# Designing a minibinder against a Neisseria molybdenum transporter ATP-binding protein

The site on this Neisseria molybdenum ABC transporter ATP-binding protein mixes greasy side chains with acidic and small polar ones across helices and loops. A binder has to cover nonpolar surface without stranding polar groups away from water. All structures and binding outcomes here were predicted by a computational model, not measured.

Target sequence: MNIKLAAIIHGSDSSAAQTVLEIFITRLQSQGFRIGGLIATEYMRSDGTQDKCIRGIESGILYPIFQNLGNNSEACRLNPAGLATAANELLSLLEDPPDLAIINRFGVMEATGKGFFQEFLELISAEIPVLTLLNSSKYLQQWRAFTDNEATELAADLESLTTWFNTCIK

Starting binder, 69 residues: MSMMEILSAFAEEFRRLRRAVSGGADPAEAIEELRRRFEELVARFPEGDLGDDVLERILERRARELAAM

Folding the sequences together gives this model.
């Protein structure tokens, strides 16, 4: 398999996989690797509650990709302007490729050819290693169809991620 | 032919043409050949709006890279 694409597989709760991903990014940066892309994060709303957003790893910019009200379906609450702006940070990596690009997740939008679907394809075509998160209880079949079973599926542990990344940089 | 197969075949063709231009081949002729190969590959792709748009952008980027050599 020659495509430089992997997903960290998790069930309905992504917390452990997210934590492993964040530790991995920090570890690679401490080793001198340049890591770009987008990572899921939270920030404090004005009412004291936390909200989900996407953070540009290199820019530090917080992109509000969900609307602020309720606990409704993520698809029904998407912020198109925020998604477009975040997508531009991914596309900027094509001009100055990092050692690794993170796309925060492969989710319902990507499974239907929306969200960051096109950015996945552009980064893969540029042979930039891409790592993402995958809720396998929901999107595993769509992911395998998208990747034609050519991508790597990783357990949520640092050894698995490191082994995969080492195959990309050799 | 799946999207990943198209991307893989296109990447292989691009690497071949990049090597040829590095060795002295005319970039304009290489770009023409890249476009022809792209059209052959895309003709075998099942119909879909999103796939066509992104593949065209990938072609344009690679053509610009050859032209800049």
């Amino acid at each position: 398999m020659n495509i430089k694409l992997a997903a960290i597989i998790h069930g309905s709760d992504s917390s452990a996989a997210q934590t492993v991903l964040e530790i991995f990014i920090t570890r690679l940066q401490s080793q001198g690797f340049r890591i770009g892309g987008l990572i899921a994060t939270e920030y404090m709303r004005s009412d004291g509650t936390q909200d989900k957003c996407i953070r540009g790893i290199e820019s530090g910019i917080l992109y509000p990709i969900f609307q602020n009200l309720g606990n409704n379906s993520e698809a029904c609450r998407l912020n198109p302007a925020g998604l477009a702006t975040a997508a531009n940070e991914l596309l900027s990596l094509l001009e100055d490729p990092p050692d690794l690009a993170i796309i925060n997740r492969f989710g319902v939008m990507e499974a239907t050819g929306k969200g960051f679907f096109q950015e996945f394809l552009e980064l893969i075509s540029a042979e930039i290693p891409v790592l993402t998160l995958l809720n396998s209880s929901k999107y595993l079949q769509q992911w395998r169809a998208f990747t034609d079973n050519e991508a790597t599926e990783l357990a949520a542990d640092l050894e698995s991620l490191t082994t995969w990344f080492n195959t990309c940089i050799k | 032919m799946s999207m990943m197969e198209i991307l893989s075949a296109f990447a292989e063709e691009f690497r071949r043409l990049r090597r040829a231009v590095s060795g002295g081949a005319d970039p304009a002729e290489a770009i023409e050949e890249l476009r022809r190969r792209f059209e052959e590959l895309v003709a075998r792709f099942p119909e879909g709006d999103l796939g066509d748009d992104v593949l065209e952008r990938i072609l344009e980027r690679r053509a610009r890279e050859l032209a800049a050599m």

Each variant was built on the baseline, the best design up to that point. Substitutions are always in the binder.

## Leu50 to Arg, Arg62 to Ile

Leu50, in a loop, lay against the target's Gly113 and Phe117, while Arg62 in helix 3 hydrogen-bonded to the backbone of target Ser125. The calculation disfavored the pair and gave no reliable pose. Either charge beside an aromatic ring or the loss of a hydrogen-bond donor could have been responsible.

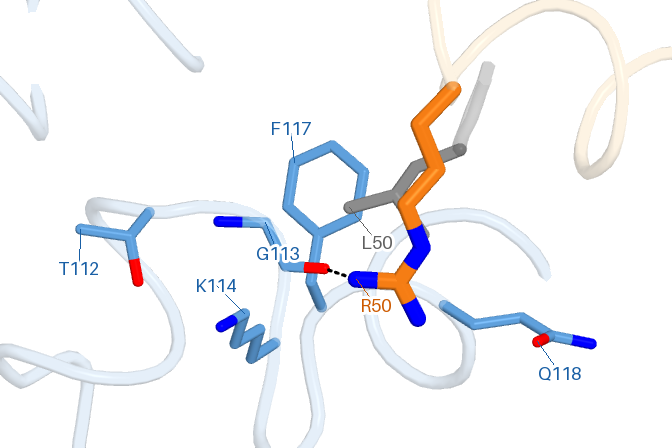
Leu50 to Arg near target Gly113 and Phe117, with the old side chain gray, the new one orange and target residues blue. These views use one predicted model apiece and draw its polar contacts as dashes; the text follows the consensus of the predictions, so the two can differ.

## Ser2 to Thr

Ser2, in the N-terminal loop, touched and hydrogen-bonded to target Asp148. The calculation was indifferent to the substitution. Threonine kept both interactions, presumably because it retains a hydroxyl.

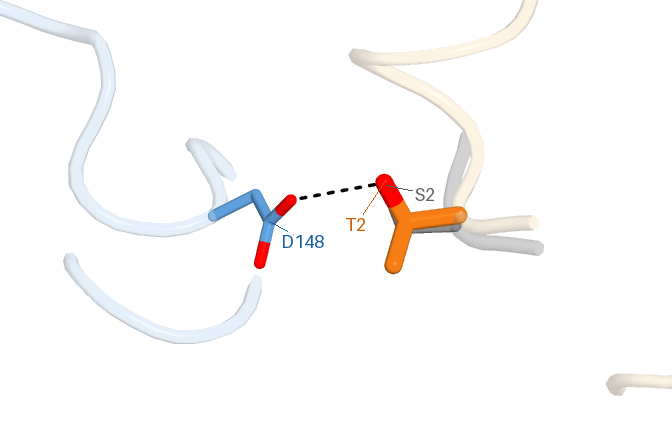
Ser2 to Thr beside target Asp148.

## Leu50 to His, Arg61 to Tyr

Leu50 contacted target Gly113 and Phe117. Arg61 in helix 3 rested on target Leu94, formed a salt bridge with Glu122 and hydrogen-bonded to Ser125. This variant was strongly disfavored, and its placement was uncertain. Tyrosine cannot form that salt bridge, a plausible cost, although His50 may have contributed.

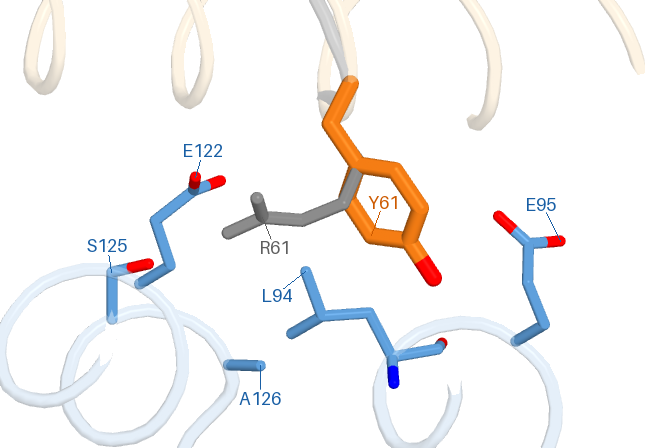
Arg61 to Tyr, overlaid on the earlier pose, near target Leu94, Glu122 and Ser125.

## Arg62 to Glu

Arg62 donated a hydrogen bond to the target's Ser125 backbone. Glutamate was disfavored, with no dependable pose. A carboxylate cannot donate to a backbone carbonyl, and it may also be repelled by this acidic surface.

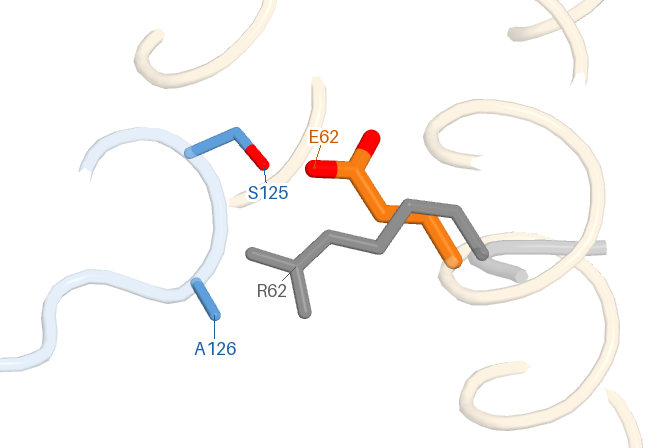
Arg62 to Glu near target Ser125 and Ala126.

## Met3 to Glu, Leu50 to Ile

Met3 in helix 1 leaned on target Leu121, and Leu50 on Gly113 and Phe117. The calculation went against this variant and could not place it with confidence. Charge against leucine seems the likelier liability, but isoleucine's branching was not tested separately.

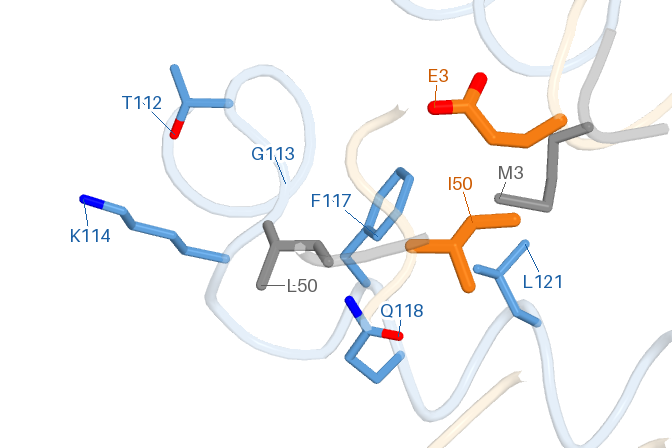
Met3 to Glu and Leu50 to Ile near target Leu121, Phe117 and Gly113.

## Leu7 to Met, Leu50 to Glu

Leu7 in helix 1 only grazed target Leu121 and Ser125, while Leu50 met Gly113 and Phe117. Together the substitutions were disfavored. No firm pose emerged, perhaps because glutamate is a poor neighbor for phenylalanine; the effect of Met7 remained unresolved.

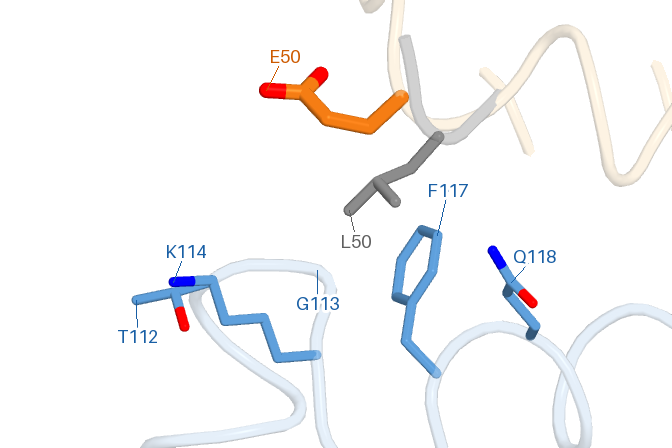
Leu50 to Glu near target Gly113 and Phe117.

## Arg62 to His

Arg62 still reached the backbone of target Ser125. The calculation favored histidine, and this variant became the baseline. His62 preserved the hydrogen bond and also packed against Ser125, suggesting that a compact donor ring suits this spot. Elsewhere, Met4 lost contact with target Asp148, as did Leu50 with Gly113.

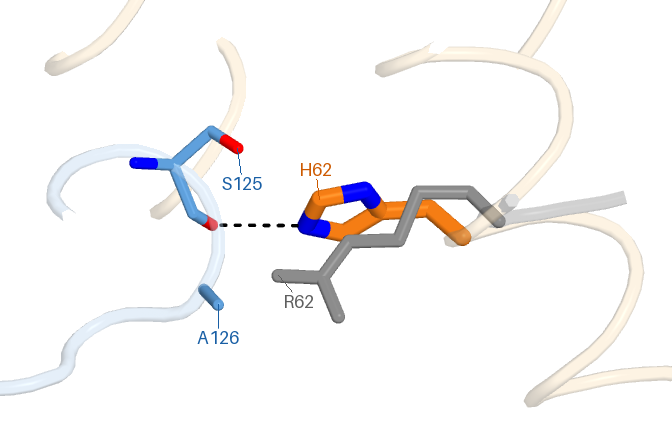
Arg62 to His beside target Ser125 and Ala126.

## Glu5 to Phe, Leu7 to Arg

Glu5 in helix 1 lay against target Asp148 despite their like charges, and Leu7 now packed on Leu121. The pair was heavily disfavored and yielded no trustworthy pose. Burying arginine against leucine could have outweighed any relief of repulsion, though Phe5 may itself have fitted poorly.

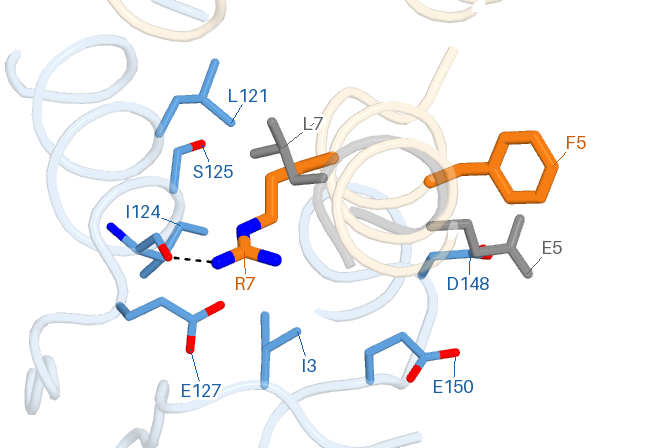
Glu5 to Phe and Leu7 to Arg near target Asp148, Leu121 and Ile124.

## Ala11 to Leu, Leu50 to Pro

Ala11 in helix 1 scarcely reached target Glu127, and Leu50 no longer had a consistent partner. The calculation strongly favored the combination, which was carried forward. Leu11 settled onto target Ser125, Leu7 gained packing on Ile124 and Ser125, and Pro50 just brushed Gln118. Leucine may have filled a gap while proline stiffened the loop, but their contributions could not be separated.

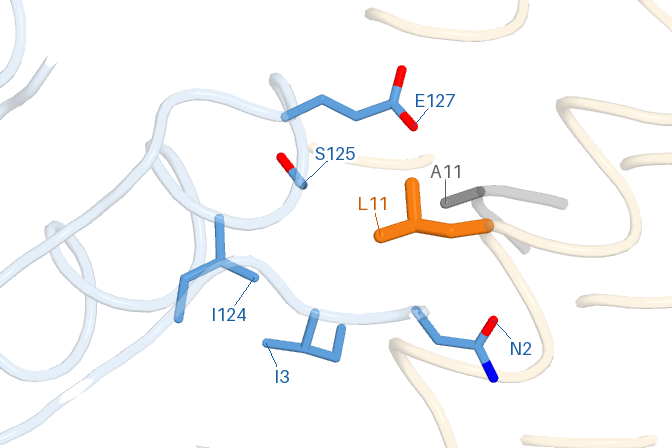
Ala11 to Leu near target Ile124, Ser125 and Glu127.

## Leu11 to Glu, Pro50 to Leu

Leu11 covered target Ser125, and Pro50 made marginal contact with Gln118. This variant was sharply disfavored, leaving the pose in doubt. Glu11 would bring like charge near target Glu127, but with proline also removed, the cause was ambiguous.

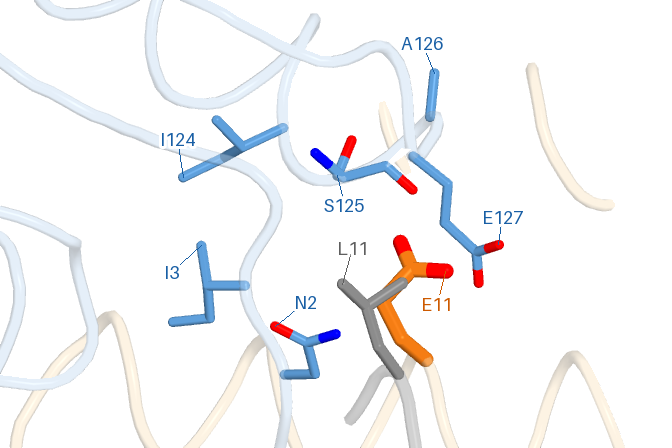
Leu11 to Glu near target Ser125 and Glu127.

## Ser8 to Ile, Arg15 to Gln

In helix 1, Ser8 hydrogen-bonded to target Asn2 and touched Ile3. Arg15 bonded to the Asn2 backbone and formed a salt bridge with Glu127. The calculation favored the pair, making it the new baseline.

Ile8 packed against target Ile3 and Glu150, while Gln15 lay on Met1 and hydrogen-bonded to Glu127. Leu11 also reached Met1, Glu12 bonded to its backbone, and Met4 regained Asp148. Better coverage of the target's N-terminus may have more than repaid the lost polar interactions.

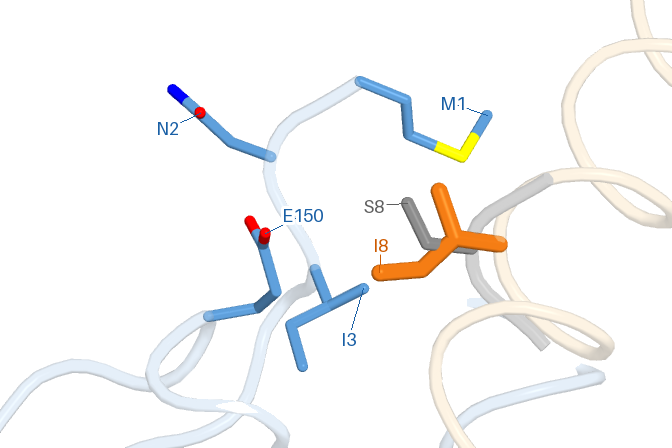
Ser8 to Ile near target Met1, Asn2, Ile3 and Glu150.

## Glu5 to Gln, Val54 to Ala

Glu5 sat against target Asp148, and Val54 in helix 3 contacted Gln118, Leu121 and Glu122. The result was about level with the baseline, which was retained. Gln5 replaced repulsion with a hydrogen bond. Ala54 lost Glu122, but Arg57 and Ile58 gained packing there. The effects may have canceled, or both may have been small.

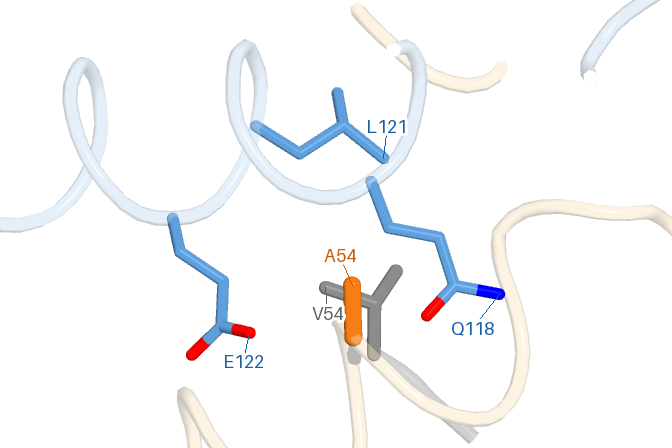
Val54 to Ala near target Gln118, Leu121 and Glu122.

## Ser2 to Thr on the updated baseline

By now Ser2 hardly contacted target Asp148. Threonine was neither favored nor disfavored. It stayed equally peripheral, and new packing between Ile58 and target Glu122 brought no evident benefit.

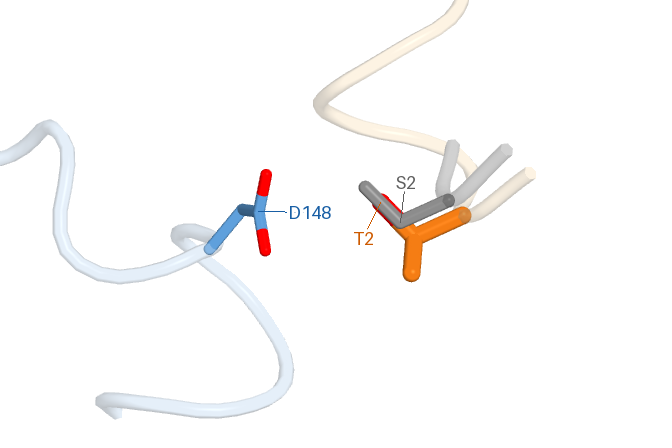
Ser2 to Thr near target Asp148.

## Gln15 to Met

Gln15 touched target Met1 and hydrogen-bonded to Glu127. The calculation showed no clear preference, so glutamine stayed. Met15 packed on both residues, and Ile58 again reached target Glu122. Packing apparently could stand in for the hydrogen bond.

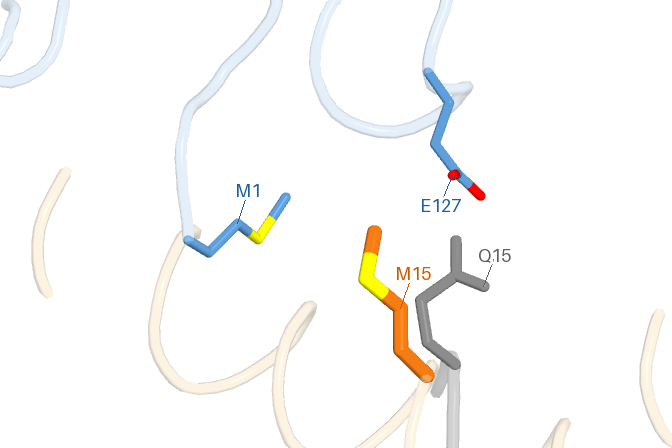
Gln15 to Met beside target Met1 and Glu127.

## Ser2 to Asn, Met4 to Ser

Ser2 skimmed target Asp148, whereas Met4 in helix 1 nestled among Ile3, Phe146, Thr147 and Asp148. The variant was disfavored by a wide margin. Asn2 and Ser4 hydrogen-bonded to the backbones of target Ala145 and Phe146, respectively, but Ser4 packed only on Thr147. The new bonds probably could not compensate for losing methionine's nonpolar bulk.

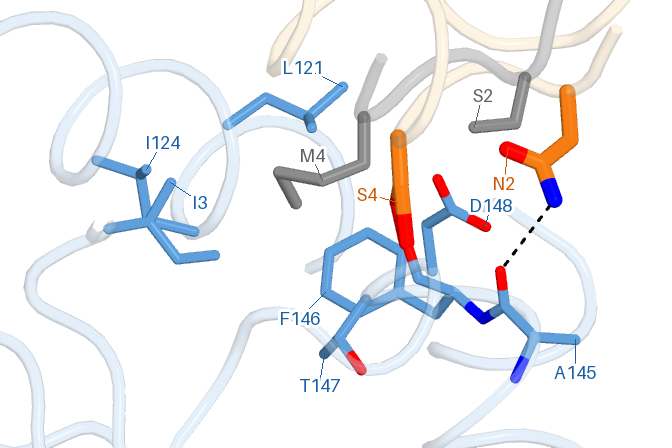
Ser2 to Asn and Met4 to Ser near target Ile3, Ala145, Phe146, Thr147 and Asp148.

## Leu7 to Tyr, Glu12 to Lys

Leu7 rested on target Ile124 and Ser125, while Glu12 in helix 1 touched Met1 and hydrogen-bonded to its backbone. The calculation strongly disfavored the pair and found no convincing pose. Tyrosine may have been too bulky, or lysine unable to replace the backbone interaction.

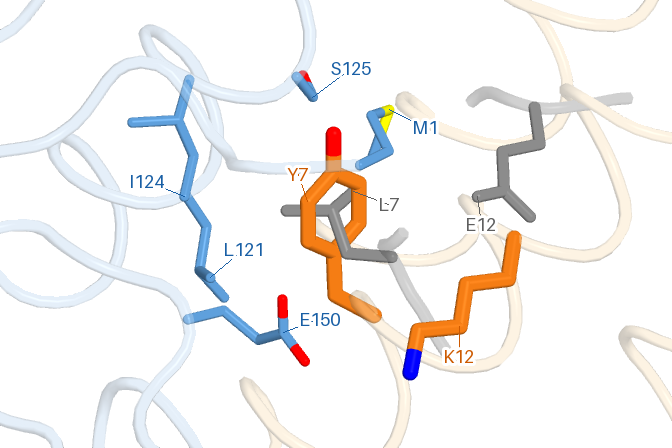
Leu7 to Tyr and Glu12 to Lys near target Ile124, Ser125 and Met1.

## The best design and what the target wants

The best design combined Ser8 to Ile, Ala11 to Leu, Arg15 to Gln, Leu50 to Pro and Arg62 to His. It was strongly favored over the start, with a confidently predicted interface.

Final sequence: MSMMEILIAFLEEFQRLRRAVSGGADPAEAIEELRRRFEELVARFPEGDPGDDVLERILERHARELAAM

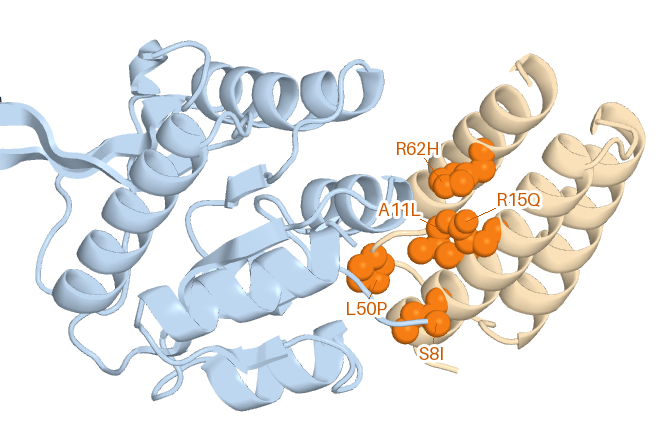
The final complex, with the target pale blue, the binder pale orange and the substituted side chains as orange spheres.

The predictions favored a nonpolar face on helix 1: binder Met3 on target Leu121, Met4 by Ile3 and Phe146, Leu7 on Ile124, Ile8 on Ile3, and Leu11 on Met1 and Ser125. Binder Val54 and Ile58 also covered target Leu121, and Pro50 met Phe117 in the final model.

Polar partners completed the modeled interface. Binder Arg57 and Arg61 paired with target Glu122, Arg18 paired with Glu127, and Glu12 bonded to the Met1 backbone. At position 62, the predictions preferred histidine as the donor to the target's Ser125 backbone and disfavored glutamate. Position 2 tolerated threonine and position 15 methionine, while Gln5 and Ala54 were tolerated together.

The calculations argued against charge at binder positions 3, 7, 11 and 50, a small polar residue at 4, tyrosine at 7 or 61, and lysine at 12. Each of these warnings came from paired substitutions, so the individual assignments remain inferences.